# Supplementary Note: Residue Changes in a Nanobody Against an ArsR-Type Domain

The target is the HTH arsR-type domain-containing protein from a Poribacteria bacterium, possibly one domain of a longer chain. Domains of this family are typically DNA-binding transcriptional regulators.

Target sequence: MVLFLILCREECCVCELEAITGWEQSRISHQLRLLRLSGLVESRREGKYVIYFVPERIKEDELFRAIYHRAELPSEIVDKIRFVKSLRMRESGETEASRGAMANG

The binder is a nanobody, numbered sequentially along the chain shown.

Starting design: QVQLQESGGGLVQPGGSLRLSCAASGSSISDYVVGWYRQVPGKERELVATISPDGETYFADSARGRFTISRGNAKNTVYLQMNNLKPEDTAVYYCWSLRRDDPDSSTWGQGTQVTVSS

Predicted structure:
Amino acid sequence: MVLFLILCREECCVCELEAITGWEQSRISHQLRLLRLSGLVESRREGKYVIYFVPERIKEDELFRAIYHRAELPSEIVDKIRFVKSLRMRESGETEASRGAMANG
Amino acid sequence: QVQLQESGGGLVQPGGSLRLSCAASGSSISDYVVGWYRQVPGKERELVATISPDGETYFADSARGRFTISRGNAKNTVYLQMNNLKPEDTAVYYCWSLRRDDPDSSTWGQGTQVTVSS
Repeated sequence: MVLFLILCREECCVCELEAITGWEQSRISHQLRLLRLSGLVESRREGKYVIYFVPERIKEDELFRAIYHRAELPSEIVDKIRFVKSLRMRESGETEASRGAMANG
Repeated sequence: QVQLQESGGGLVQPGGSLRLSCAASGSSISDYVVGWYRQVPGKERELVATISPDGETYFADSARGRFTISRGNAKNTVYLQMNNLKPEDTAVYYCWSLRRDDPDSSTWGQGTQVTVSS
């Protein structure tokens, strides 16, 4: 449940979920597999990362929206998500070089 | 692969201070996100504080205002300064690190015990 609610707010790789939850990666991977088999979570590859997400069709489903709104994440978990995303854990070296060039000064 | 060694734990009275160190070996820690987590027996590990390679920091509510986190990159070490310690801060404190753009680089230290007793 916790991983599903996190992914409803932000897509994540396993390393980001590890940072948010403090869980071992094997436990996270196991629960992600269960969520994928149930059709609630999908994944895509971005470079060397596998990115997990809740598809928009699930988030926009009227029944799931009712459940999602009632299963509010604690504010502390919301803060952890925000923090982990600010760490830019999945930022590539190519992105860093491009960002520097695009900055213009 | 980086290896992490925590130190600086111990017994302290309420209101006291401790500085935890997370010393890295094997690689420079300057490109790593470093976090401090803590665990009370029977509970999940919980985030305490983190510092990014860029120097951005985040703190759990229980730590905000009392703890600070910093890098000593010349010593390849990250520090957690804990002030105004309370009995509820009693836990094993773990250092965690992850190099950005390397999903397989996550590493945990062995932990250091912090005990705050009246």

The site poses a mixed chemical problem. Its helices offer greasy surface at the target's C15, A19, F83 and L87, but acids (E18, E76, D79) and bases (R27, K80) sit among them. Nearby loops add M89, a hydrophobic residue flanked by the charged R88, R90 and E91. A binder must cover the greasy parts without stranding charge. Structures and outcomes alike are computed; the changes in binding are predictions, not measurements.

## 1. L to N at position 98

L98 lies in the binder's CDR3, where it rests against the target's C15 and M89. The change swaps a greasy side chain for a polar amide.

Looking at L to N at position 98, the predicted binding verdict is strongly unfavorable. The incumbent stays. The model cannot place this mutant reliably, so there are no new contacts to read; a likely reason is that the amide is a poor partner for a hydrophobic contact.

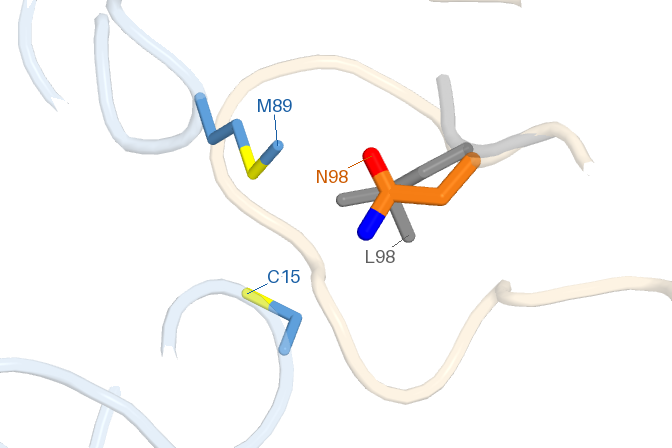
Close-up of L to N at position 98, laid onto the earlier design's pose, with the old side chain gray, the new one orange, and the target's C15 and M89 blue. Only one of the repeated predictions is pictured each time, with dashes for its possible hydrogen bonds; the text follows the consensus of the predictions, so the two can differ.

## 2. D to W at position 101

D101, also in CDR3, contacts the target through its backbone, which hydrogen-bonds to K48 and Y49 and pairs with the backbone of M89. The change puts a large aromatic in place of a small acid.

For the D to W variant, binding to the target probably persists about unchanged, and the incumbent stays. W101 keeps the backbone bonds to Y49 and M89, loses the one to K48, and lies against R90, E91 and S92. Perhaps the added surface roughly offsets the lost bond.

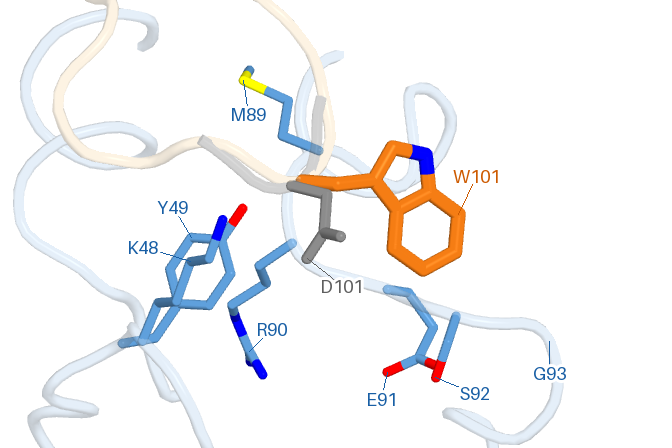
Close-up of D to W at position 101, with the target's K48, Y49, M89, R90, E91, S92 and G93.

## 3. V to A at position 33

V33, in CDR1, makes a hydrophobic contact with the target's L87. The change trims that side chain but leaves it nonpolar.

Note: V to A at position 33 is expected to leave the complex with the target about unchanged. The incumbent stays. A33 still touches L87, which suggests that a small nonpolar group is enough here.

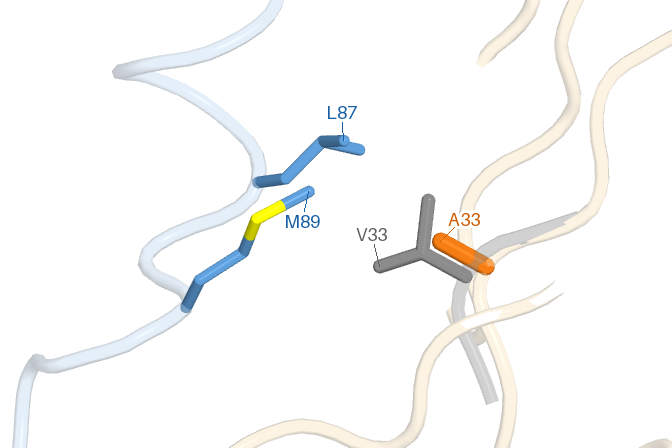
Close-up of V to A at position 33, with the target's L87 and M89.

## 4. T to R at position 50

T50, in CDR2, sits against the aromatic ring of the target's F83. The change replaces a compact side chain with a long, positively charged one.

The predicted effect of T to R at position 50 on binding is strongly negative, and the incumbent stays. No dependable pose emerges. Probably a charge set against a hydrophobic ring loses its water without gaining a partner.

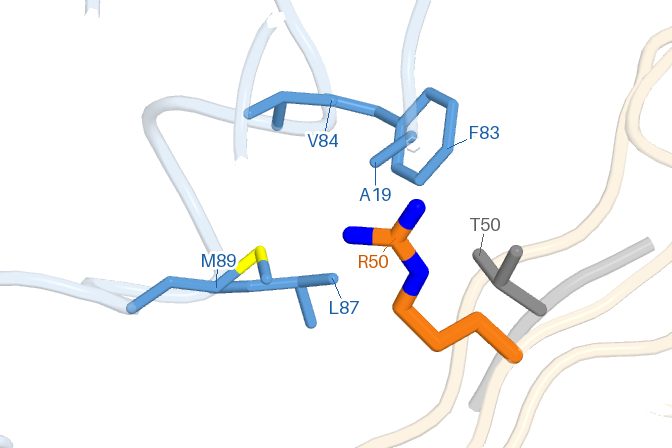
Close-up of T to R at position 50, with the target's A19, F83, V84, L87 and M89.

## 5. S to A at position 106

S106, near the end of CDR3, hydrogen-bonds to the target's acidic E18. The change removes the hydroxyl and keeps the side chain small.

The S to A variant — drop; it is predicted to bind the target worse. The incumbent stays. A106 has only a marginal contact with E18, and the likely cost is the hydrogen bond that alanine cannot make.

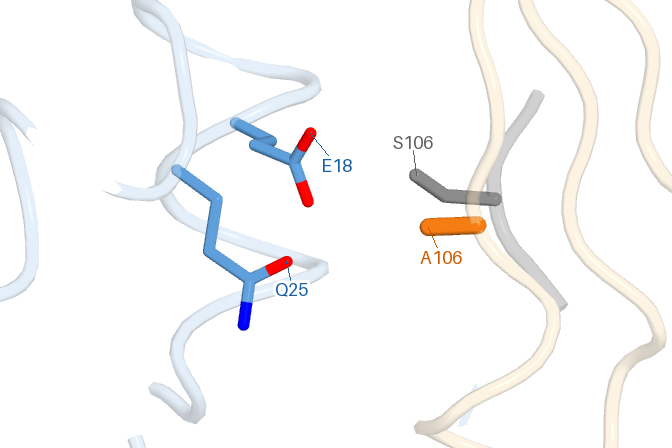
Close-up of S to A at position 106, with the target's E18 and Q25.

## 6. S to R at position 106

The incumbent still has S106 bonded to E18 of the target. Here the change brings in a long basic side chain, opposite in charge to that acid.

Looking at S to R at position 106, the predicted binding verdict is strongly unfavorable, so the incumbent stays. The mutant has no trustworthy pose. Opposite charge alone does not rescue it, perhaps because arginine is too bulky for the space serine fills.

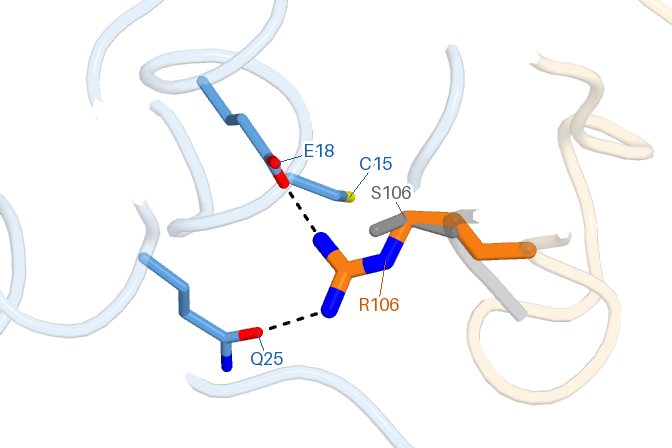
Close-up of S to R at position 106, with the target's C15, E18 and Q25.

## 7. Y to L at position 58

Y58, in CDR2, packs against the target's F83. The change gives up an aromatic ring and its hydroxyl for a smaller aliphatic group.

For the Y to L variant, binding to the target probably persists nearly unchanged, and the incumbent stays. L58 keeps the contact with F83, so hydrophobic character seems to matter more here than aromaticity.

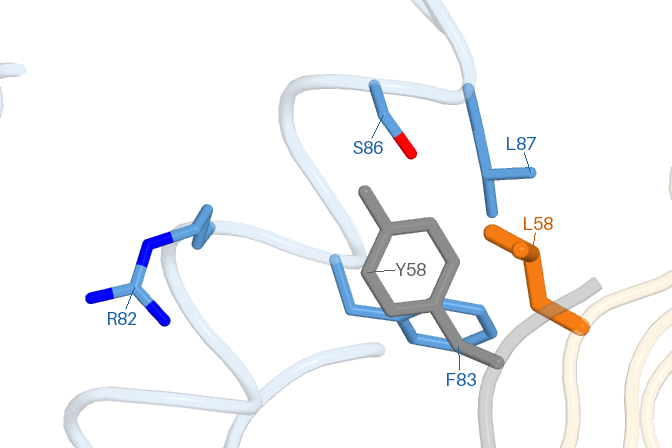
Close-up of Y to L at position 58, with the target's R82, F83, S86 and L87.

## 8. R to E at position 100

R100, in CDR3, lies along the target's R88 and M89, with its positive charge close to that of R88. The change reverses the binder's charge.

Note: R to E at position 100 is expected to weaken the complex with the target markedly. The incumbent stays. On charge alone, an acid near R88 looks attractive, yet the model finds no reliable pose, and the contacts do not explain why.

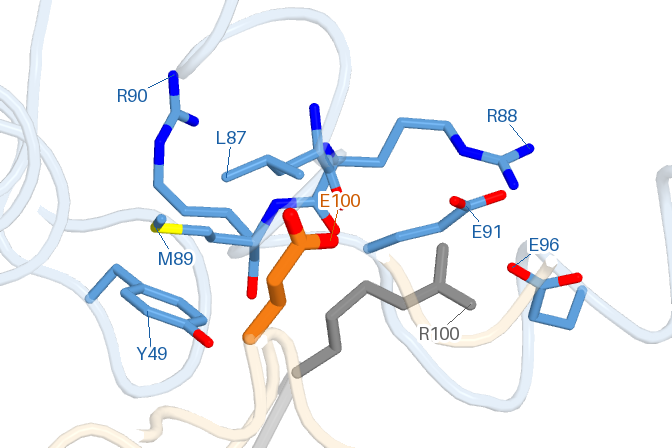
Close-up of R to E at position 100, laid onto the earlier design's pose, with the target's Y49, L87, R88, M89, R90, E91 and E96.

## 9. T to D at position 50

T50 still rests on the target's F83 in the incumbent. This change keeps the side chain short but makes it acidic.

The predicted effect of T to D at position 50 on binding is strongly negative; the incumbent stays. Again the pose is unreliable. As arginine fares just as badly here, charge of either sign seems ill suited to this greasy spot.

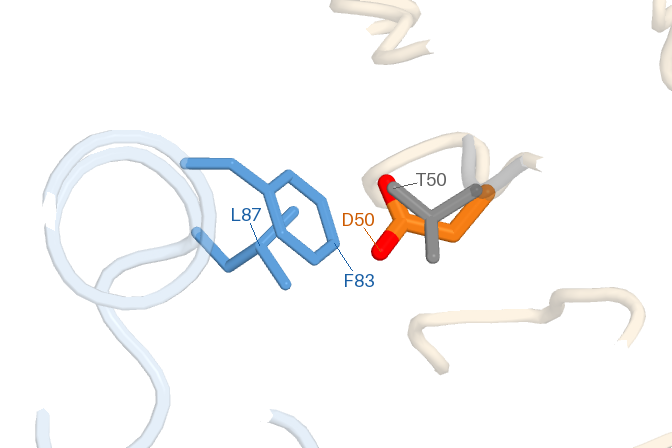
Close-up of T to D at position 50, with the target's F83 and L87.

## 10. S to N at position 106

In the incumbent, S106 holds its hydrogen bond to the target's E18. Asparagine is also polar and uncharged, but larger.

The S to N variant — drop; it is predicted to bind the target much worse. The incumbent stays. The model offers no pose to rely on, and since asparagine can hydrogen-bond, its extra size is the likelier problem.

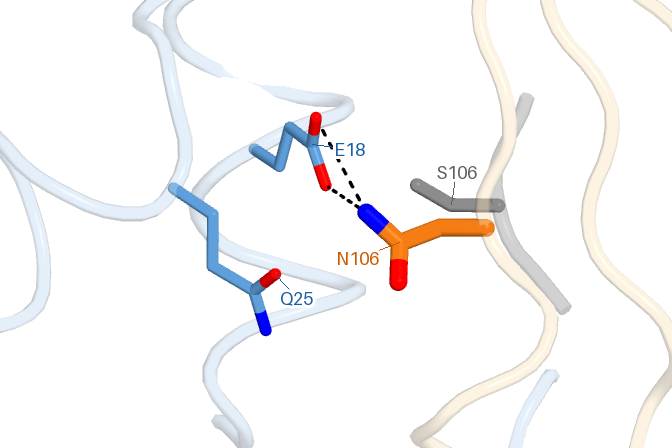
Close-up of S to N at position 106, with the target's E18 and Q25.

## 11. P to A at position 103

P103, in CDR3, packs against K48 and Y49 of the target. The change cuts the ring back to a methyl group.

Looking at P to A at position 103, the predicted binding verdict is strongly unfavorable, and the incumbent stays. No pose can be trusted. Alanine offers less surface to Y49 and lacks proline's rigidity; either could contribute.

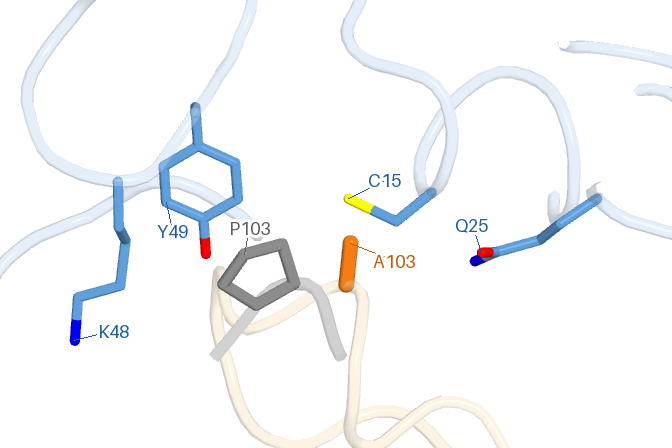
Close-up of P to A at position 103, laid onto the earlier design's pose, with the target's C15, Q25, K48 and Y49.

## 12. E to R at position 56

E56, in CDR2, has no steady contact with the target. The change swaps its acid for a longer, basic side chain.

For the E to R variant, binding to the target probably improves, and this mutant becomes the incumbent. R56 hydrogen-bonds to both the side chain and the backbone of S86. Elsewhere, the binder's D61 gains a backbone bond to E76. A likely reason is that arginine has the length and polarity to use a surface glutamate leaves idle.

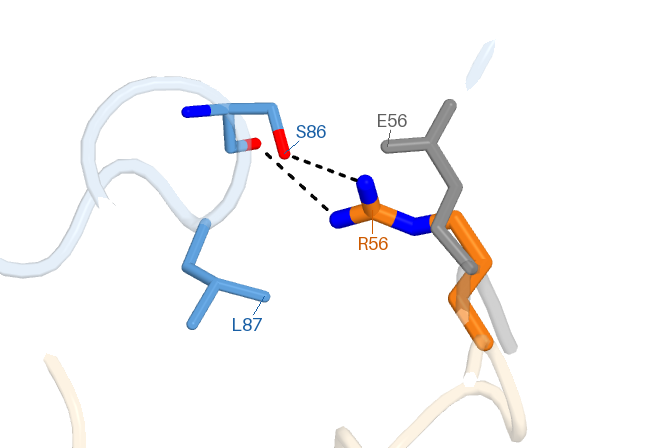
Close-up of E to R at position 56, with the target's S86 and L87.

## 13. D to G at position 101

With R56 in place, D101 keeps its backbone bonds to the target's K48, Y49 and M89, while its side chain forms a salt bridge with K48 and lies against E91. The change removes that side chain entirely.

Note: D to G at position 101 is expected to strengthen the complex with the target. This mutant, carrying both R56 and G101, becomes the incumbent. All the backbone bonds remain, the salt bridge goes, and the binder's R100 now hydrogen-bonds to the backbone of R88. Losing an acid beside E91 may help to pay for the lost salt bridge.

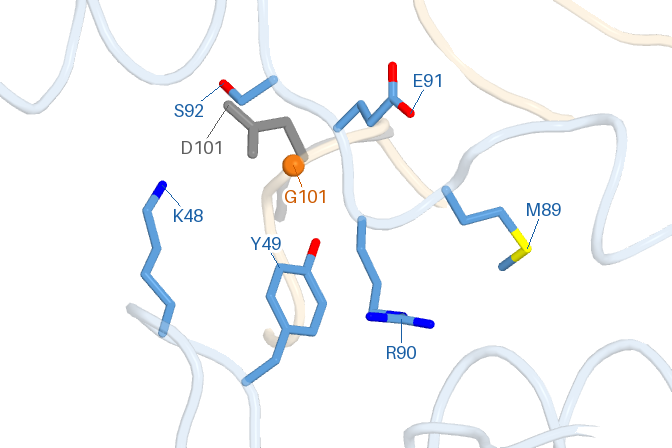
Close-up of D to G at position 101, with the target's K48, Y49, M89, R90, E91 and S92.

## 14. S to Q at position 106

S106 still hydrogen-bonds to the target's E18 in the new incumbent. Glutamine keeps the polarity but extends the side chain.

The predicted effect of S to Q at position 106 on binding is strongly negative, so the incumbent stays. Q106 does bond to E18 and to the backbone of C15, but R56 loses its bonds to S86, and the binder's W96 loses one to E18. The longer side chain probably fits only by disturbing its surroundings.

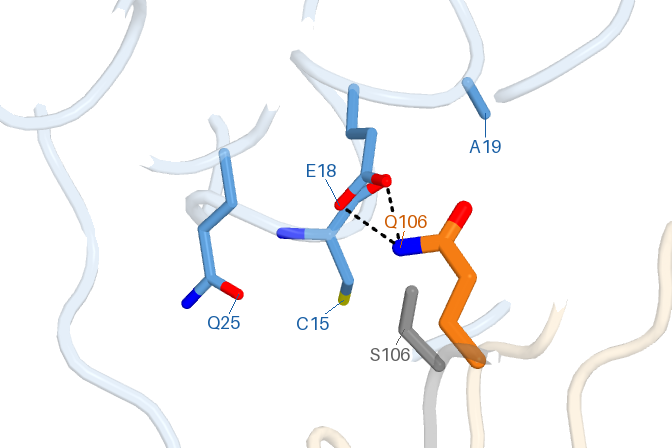
Close-up of S to Q at position 106, with the target's C15, E18, A19 and Q25.

## 15. T to F at position 50

T50 touches the target's F83 in the incumbent. This change introduces a large, uncharged aromatic.

The T to F variant — no gain, no loss predicted, and the incumbent stays. F50 spreads over A19, F83 and V84. A nonpolar side chain suits this surface, though the wider contact brings no predicted benefit.

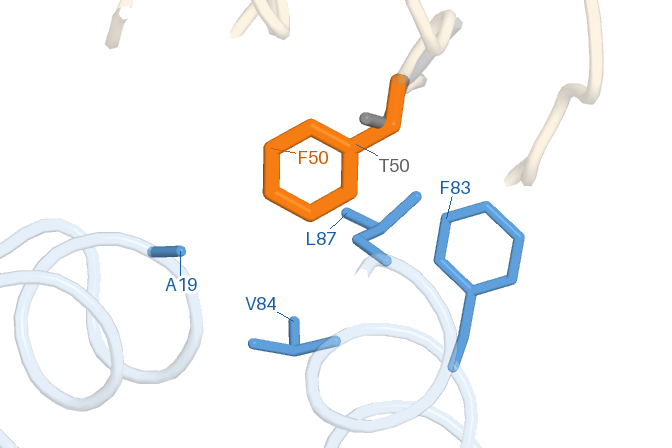
Close-up of T to F at position 50, with the target's A19, F83, V84 and L87.

## 16. L to N at position 98, on the current incumbent

L98 again packs on the target's C15 and M89, now in a binder that carries R56 and G101. The change is the same leucine-to-asparagine swap as in the first mutant.

Looking at L to N at position 98, the predicted binding verdict is neutral this time, and the incumbent stays. N98 keeps M89 but loses C15, while S106 gains a bond to Q25. The improved background may tolerate the loss better, but the contacts do not settle why.

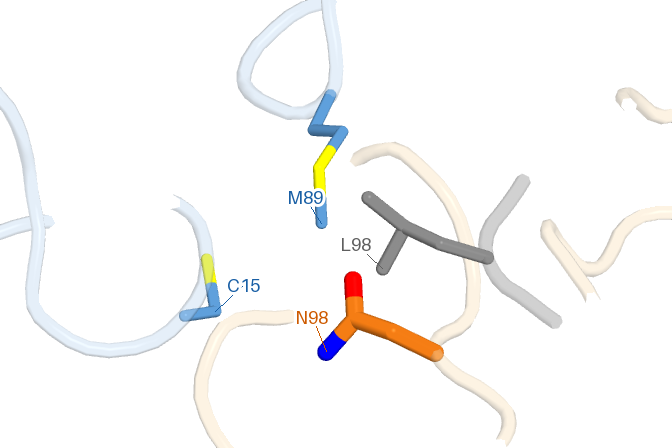
Close-up of L to N at position 98, with the target's C15 and M89.

## The final design

The overall best is the mutant with two changes, E to R at position 56 and D to G at position 101. It is predicted to bind far better than the starting design, with moderate confidence in its interface.

Final design: QVQLQESGGGLVQPGGSLRLSCAASGSSISDYVVGWYRQVPGKERELVATISPDGRTYFADSARGRFTISRGNAKNTVYLQMNNLKPEDTAVYYCWSLRRGDPDSSTWGQGTQVTVSS

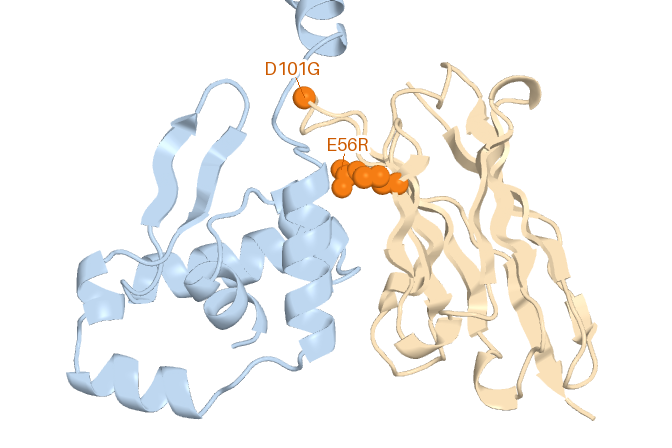
The whole final complex, target pale blue and binder pale orange, with the side chains that differ from the start shown as orange spheres.

## What this target wants from a binder

The predictions favor an uncharged side chain at position 50, facing the target's F83: threonine and phenylalanine rank alike, while arginine and aspartate both fail badly. Positions 33 and 58 need only nonpolar contact with L87 and F83, and smaller side chains serve.

Position 106 favors serine, small and able to hydrogen-bond to E18. Alanine loses the bond, and the larger arginine, asparagine and glutamine do worse still. Proline is favored at 103 against K48 and Y49, and arginine over glutamate at 100, for reasons that remain unclear. Leucine is the safer choice at 98, though its importance depends on the background.

Position 56 rewards a long, polar, basic side chain that can reach S86. At 101 the backbone appears to do the work, so glycine suffices, and its gain is seen only with R56 present. Framework residues Y37, E44, R45 and W108 also hold the modelled interface, with E44 and R45 pairing with the target's R27 and E24, but no change tests them.

The patterns to avoid are charge against F83, bulk at position 106, and the loss of proline at 103.